# Changing a nanobody against Algoriphagus TonB

The target is the energy transducer TonB from Algoriphagus.

Target sequence: MKRVLRTSFTFLLTLGMMIYGVNALAQESTVSATEAHTLEQMPEPPGGMKDWMFSHLAKNLRYPETARDKGIEGTVIVKFIVEKDGSISEAQILRGIGGGCDEEAIRVLQLSPKWKAGVKDGATVRTEMRLPIRFKLG

Starting nanobody, numbered sequentially rather than by an antibody scheme: EVQLVESGGGLVQAGGSLRLFCAASGFSLKLYSIAWLRQAPGKRREWVALITTNGRTKYADSVKDRFTISRDNAKNTVSLQMNSLKPEDTAIYFCARGEPEDYSLWGQGTQVTVSS

The two are predicted to dock like this:
């Protein structure tokens, strides 16, 4: 009898906490790229955007064999979210050039260490970002 | 050729259900958000639903809890399950690659007609 009560009590508490946890996640907003001027702080990668574009890409970006063989060059535009904890999510291609470059652009972005999150009204916010990634053979 | 093709439209009675499909060719759907939009006669095209690359979904208030968007990256398709259909849902339904304000490719549309 005591064991059955404990098991039932634990199940009810666990279920209650799960339901409460789900309800507590109801409010979520994202600052769009066009609203970035309203931020007190833009999201930034470790070391700043210029260092990230130079160092992170130089270290990790690979020219896909198909794109190299076909002479494909250009700029891939990736849209993604910097989460409140600085993680990268929801990466997608806005403009691609093909030849495997689009996949590579997302791969390299997802290898990034956590970014500094955007700040609005004194709080970290989810922020939409757009990132050009240049593929050039010469 | 890079394209989106919708299918599954038709005539259905109010309260009924339809499932629409959006098939992509020439590119990988997994790299993109995909949206459904609709345009009723004489009206502006309106956004209906969105599914992101990570599978997050968003819906217009008018269809929330009745419509479900899903993706099948292995088949390179997105679908829209439409339940509890109303005459107000009558429209040409389009799938589009991208997100609101940033669509880069459109299908030609499929007609959905809901009779009272």
């Amino acid at each position: 009898m005591k064991r059955v009560l404990r098991t039932s009590f634990t199940f009810l508490l666990t279920l209650g906490m799960m339901i409460y946890g789900v309800n507590a996640l109801a409010q979520e907003s994202t600052v769009s790229a066009t609203e970035a001027h309203t931020l007190e702080q833009m999201p930034e990668p470790p070391g700043g955007m210029k260092d990230w574009m130079f160092s992170h890409l130089a270290k990790n970006l690979r020219y896909p064999e198909t794109a190299r063989d076909k002479g494909i060059e250009g700029t891939v535009i990736v849209k993604f979210i910097v989460e409140k904890d600085g993680s990268i999510s929801e990466a997608q291609i806005l403009r691609g050039i093909g030849g495997g470059c689009d996949e590579e652009a997302i791969r390299v972005l997802q290898l990034s260490p956590k970014w500094k999150a955007g700040v609005k009204d004194g709080a970290t916010v989810r922020t939409e970002m757009r990132l050009p990634i240049r593929f050039k053979l010469g | 050729e890079v394209q989106l093709v919708e299918s599954g439209g038709g005539l259905v009675q109010a309260g009924g259900s339809l499932r629409l499909f959006c098939a992509a060719s020439g590119f990988s759907l997994k790299l993109y958000s995909i949206a459904w939009l609709r345009q009723a006669p004489g009206k502006r095209r309106e956004w209906v639903a969105l599914i992101t690359t990570n599978g997050r979904t968003k819906y217009a208030d008018s269809v929330k809890d009745r419509f479900t968007i899903s993706r099948d990256n292995a088949k390179n398709t997105v679908s829209l399950q439409m339940n509890s259909l109303k005459p107000e849902d009558t429209a040409i339904y389009f799938c589009a690659r991208g997100e609101p304000e940033d669509y880069s490719l459109w299908g030609q549309g499929t007609q959905v007609t809901v009779s009272s």

All structures and binding effects described here are computed predictions, not laboratory measurements.

## 1. Leu31→Trp

The starting nanobody is the first reference, and Leu31→Trp enlarges a side chain in its CDR1. The model cannot place this reference reliably on TonB, so Leu31 has no assignable partners. The change is predicted to impair binding. The variant is not reliably placed either, which leaves the loss unexplained.

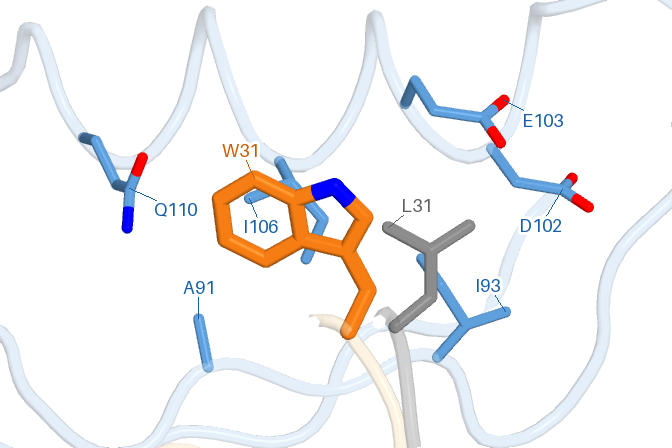
Leu31→Trp, with the old side chain gray, the new one orange, and target residues including Ile93, Asp102, Glu103 and Ile106 blue. The close-ups each come from a single predicted structure, whose polar contacts are dashed; the description keeps to bonds found in a majority of the models.

## 2. Tyr32→Ala + Asp102→Ser

This design removes a ring from the nanobody's CDR1 and a charge from its CDR3, neither with known contacts. Predicted affinity falls. Without a dependable complex, the cost cannot be traced to either change.

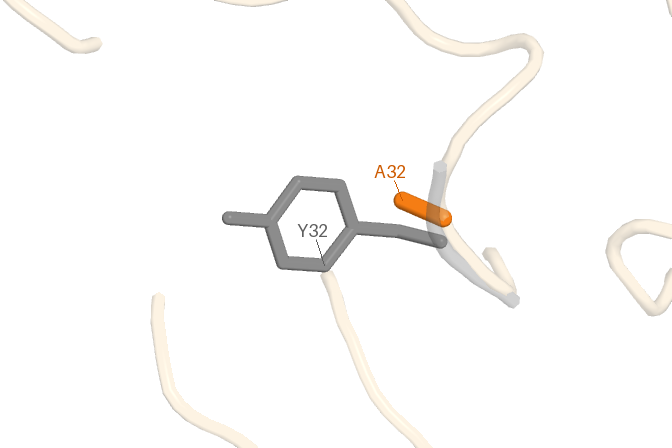
Tyr32→Ala, with the old binder laid onto the new pose and no target residue near enough to draw.

## 3. Tyr32→Leu + Gly98→Tyr

Here nanobody Tyr32 becomes aliphatic and Gly98 acquires a ring, again with no established contacts beforehand. The pair is computed to be unfavorable. Docking remains uncertain and offers no explanation, and the starting sequence stays the reference.

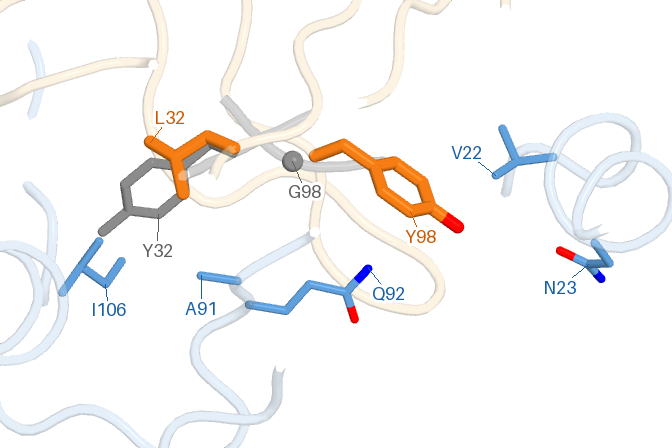
Tyr32→Leu + Gly98→Tyr, with the old binder laid onto the new pose, near target Val22, Asn23, Ala91, Gln92 and Ile106.

## 4. Leu31→Ile + Asn54→Gly

Leu31→Ile moves a side-chain branch closer to the CDR1 backbone, while Asn54→Gly removes a side chain from CDR2. Neither old residue has a defined partner. The design is predicted to improve binding and becomes the reference.

There is now an interface to read. Ile31 makes a main-chain to main-chain hydrogen bond with target Ile93 and nestles against target Ile93, Asp102, Glu103 and Ile106, where a strand meets a helix. The Gly54 backbone hydrogen-bonds to target Glu90. Isoleucine plausibly fits that partly hydrophobic niche, and glycine may let CDR2 approach the carboxylate, but their contributions cannot be separated.

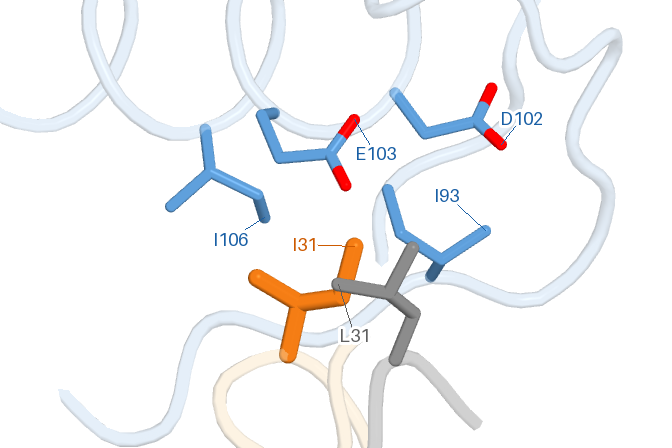
Leu31→Ile among target Ile93, Asp102, Glu103 and Ile106.

## 5. Tyr32→Val

Nanobody Tyr32, which rests against target Ile93 in the reference, becomes a small branched residue. The result is a large predicted loss, and the binding orientation is no longer well defined. Valine may be unable to replace the broad surface of the ring.

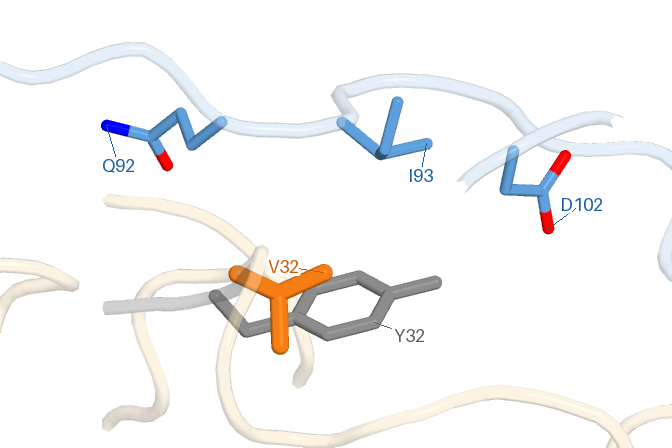
Tyr32→Val beside target Gln92, Ile93 and Asp102.

## 6. Thr52→Asn + Thr53→Ile

Two CDR2 threonines change together. Thr52 hydrogen-bonds to target Glu90, while Thr53 hydrogen-bonds to the backbone of target Ala91 and lies against that residue and Gln92. Predicted affinity falls sharply, and no reliable complex emerges. Losing both hydroxyls is a likely cause, although either change could account for most of the damage.

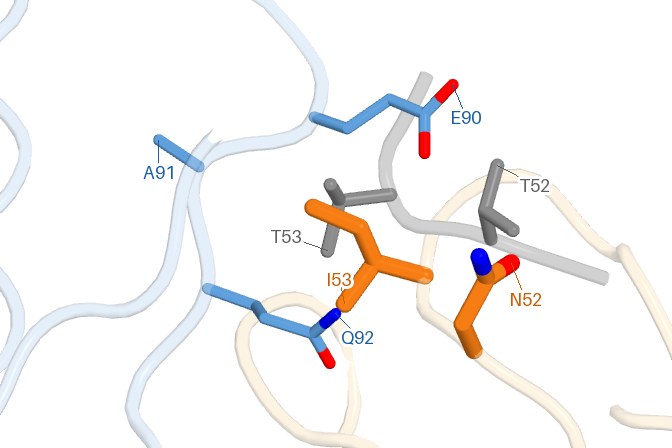
Thr52→Asn + Thr53→Ile alongside target Glu90, Ala91 and Gln92.

## 7. Glu99→Asp

In CDR3, Glu99 forms a salt bridge with target Lys79 and a hydrogen bond with target Gln92. Shortening it to aspartate is computed to be favorable, and the change is carried forward.

Asp99 keeps the salt bridge, gives up the Gln92 bond and contacts target Leu94. Meanwhile, the backbone of nanobody Ser33 gains a hydrogen bond to Gln92. The shorter acid may let the loops settle closer while preserving the charge pair.

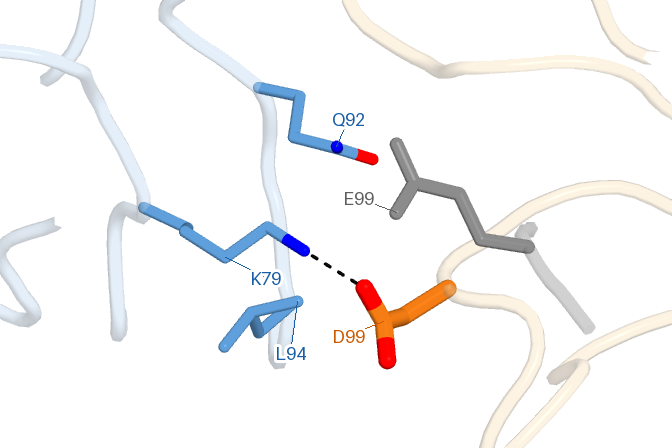
Glu99→Asp with target Lys79, Gln92 and Leu94.

## 8. Tyr32→Trp + Gly54→Arg

Both changes add bulk to the nanobody, where Tyr32 leans on target Ile93 and the Gly54 backbone bonds to target Glu90. Together they are predicted to impair binding severely. The variant cannot be placed with confidence. Crowding at either site, or lost glycine flexibility, could be responsible.

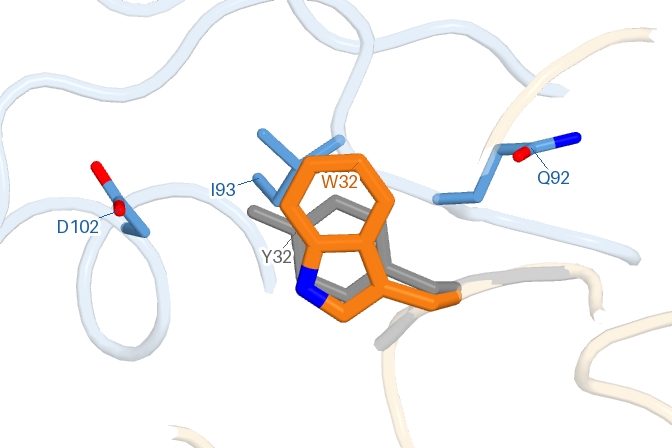
Tyr32→Trp, with the variant laid onto the earlier design's pose, near target Gln92, Ile93 and Asp102.

## 9. Ile31→Trp + Arg56→Leu

Nanobody Ile31 occupies the niche by target Ile93 and Ile106, and CDR2 Arg56 sits near another positive residue, target Arg126. Replacing both is computed to be strongly unfavorable, leaving no trustworthy arrangement. Any relief of repulsion is apparently outweighed. Tryptophan is a suspect, given design 1, but Arg56→Leu is not isolated.

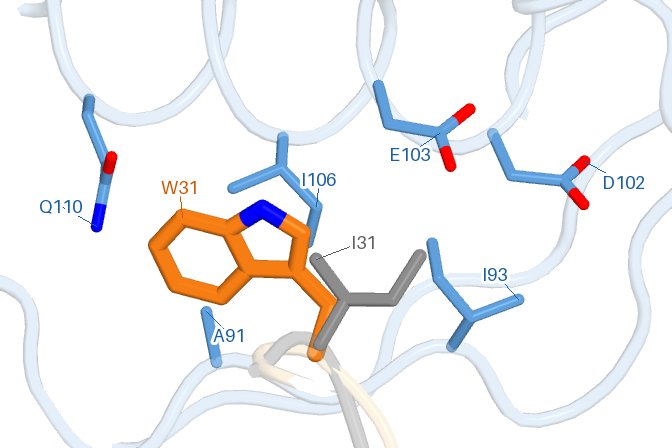
Ile31→Trp amid target residues including Ile93, Asp102, Glu103 and Ile106.

## 10. Tyr32→Ile

Isoleucine replaces the nanobody ring that lies against target Ile93. Predicted affinity falls steeply, and the placement becomes uncertain. Taken with the valine result, this suggests that hydrophobicity alone is insufficient: the shape or hydroxyl of tyrosine may matter, or the loop may tolerate β-branching poorly.

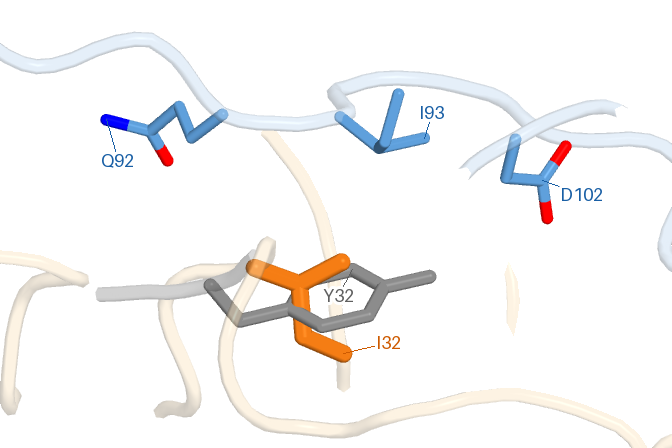
Tyr32→Ile next to target Gln92, Ile93 and Asp102.

## 11. Ser28→Thr

This change adds a methyl group to CDR1 Ser28, which only grazes target Glu103. Predicted affinity is essentially unchanged, so the reference keeps serine. Thr28 makes fuller contact with Glu103, but that contact is probably too peripheral to matter.

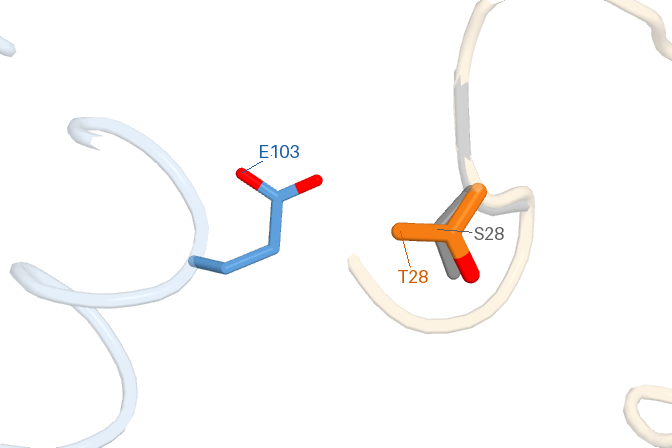
Ser28→Thr near target Glu103, with the old binder laid onto the new pose.

## 12. Ile31→Tyr

Tyrosine replaces nanobody Ile31, which bonds to the backbone of target Ile93 and touches the adjacent helix. This brings a predicted loss, and the new contacts cannot be read reliably. As with tryptophan, a large aromatic seems a poor match for the niche.

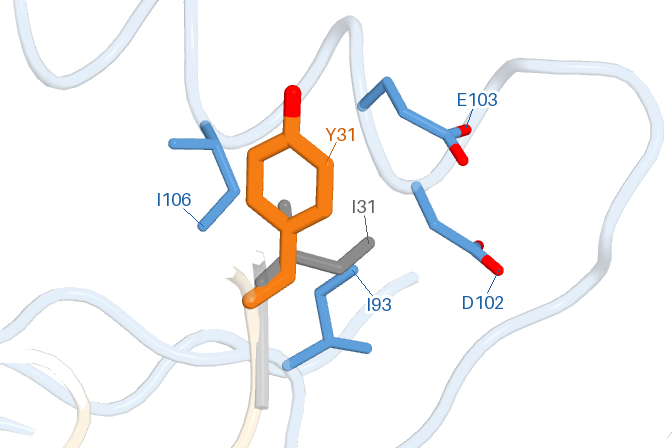
Ile31→Tyr among target Ile93, Asp102, Glu103 and Ile106.

## 13. Ser33→His + Asp102→Ile

Nanobody Ser33 hydrogen-bonds to target Gln92 through both backbone and side chain, whereas the nanobody's own Asp102 has no persistent partner. Changing both gives a large predicted gain, and this design becomes the reference.

His33 retains the backbone bond and lies against target Glu90 and Gln92, while Ile102 just brushes target Leu94. Elsewhere in CDR3, Asp99 gains a hydrogen bond to Gln92, and Glu101 gains a salt bridge with target Lys79, although it also nears the like-charged target Glu128. Histidine may fill space that serine leaves empty, and removing an acid may reposition CDR3. Neither change can be credited alone.

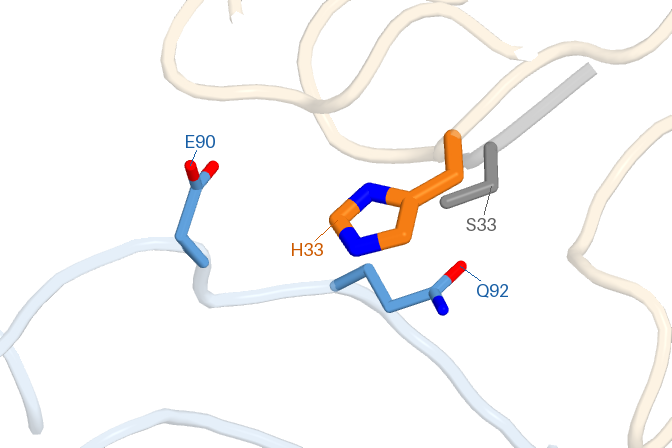
Ser33→His with target Glu90 and Gln92.

## 14. Ser28→Thr

Ser28→Thr is now made in the new reference, where the nanobody's serine still only skims target Glu103. The change is computed to be neutral and is not retained. Threonine again sits more fully against Glu103, apparently contributing little in either background.

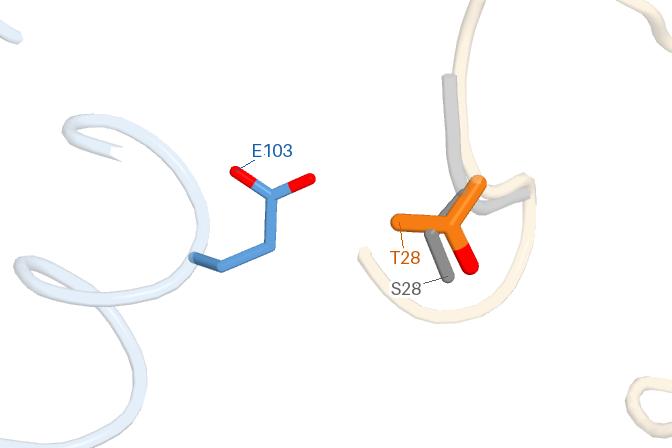
Ser28→Thr beside target Glu103.

## 15. Tyr32→Lys + Asp99→Asn

This pair puts a positive charge where nanobody Tyr32 meets target Ile93, and neutralizes Asp99, the partner of target Lys79 and Gln92. It is predicted to impair binding greatly, with no dependable docking. Losing the ring, the salt bridge or both could explain this. Since other Tyr32 changes are costly alone, the design does not establish the value of the charge.

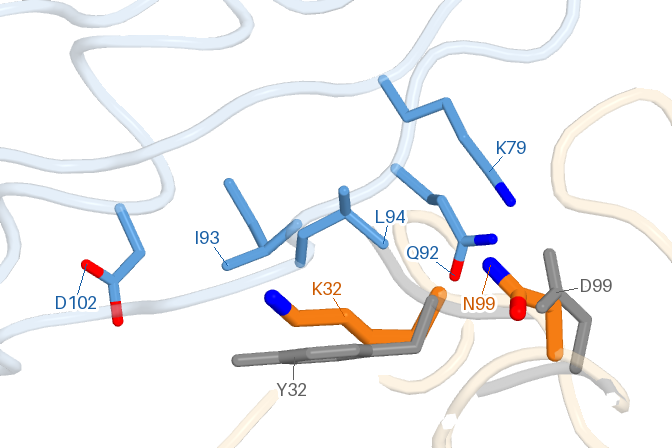
Tyr32→Lys + Asp99→Asn, with the variant laid onto the earlier design's pose, near target Lys79, Gln92, Ile93, Leu94 and Asp102.

## What the predictions favor

The best overall is design 13, carrying Leu31→Ile + Ser33→His + Asn54→Gly + Glu99→Asp + Asp102→Ile. Its predicted binding is far better than that of the starting nanobody, though confidence in the modelled interface is only moderate.

Final sequence: EVQLVESGGGLVQAGGSLRLFCAASGFSLKIYHIAWLRQAPGKRREWVALITTGGRTKYADSVKDRFTISRDNAKNTVSLQMNSLKPEDTAIYFCARGDPEIYSLWGQGTQVTVSS

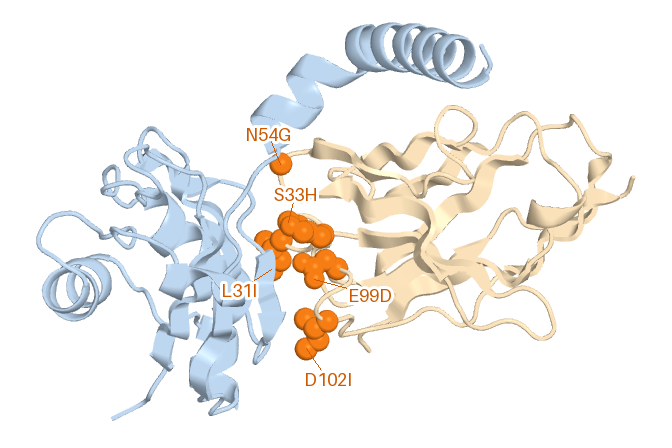
The whole final complex, with the target pale blue, the binder pale orange, and side chains that differ from the start as orange spheres.

The predictions favor a binder that grips the target's Glu90 to Leu94 stretch. In CDR1, that means a compact hydrophobic isoleucine at 31 between strand and helix, tyrosine at 32 against target Ile93, and histidine at 33 over target Glu90 and Gln92. In CDR2, the threonines at 52 and 53 and the backbone of Gly54 supply hydrogen bonds to target Glu90 and Ala91. The gains with Ile31 + Gly54 and with His33 + Ile102 are seen only as pairs.

In CDR3, the predictions favor a short acid at 99 facing target Lys79. Nanobody Glu101 also pairs with target Lys79 and Arg130 in the final model, though it is never varied.

The changes to avoid are large aromatics at 31, replacement of Tyr32, particularly by β-branched residues, and loss of both CDR2 threonines together. An extra methyl at 28 brings no predicted benefit. Whether it helps to relieve the like-charge pairings, nanobody Arg56 with target Arg126 and nanobody Glu101 with target Glu128, remains open.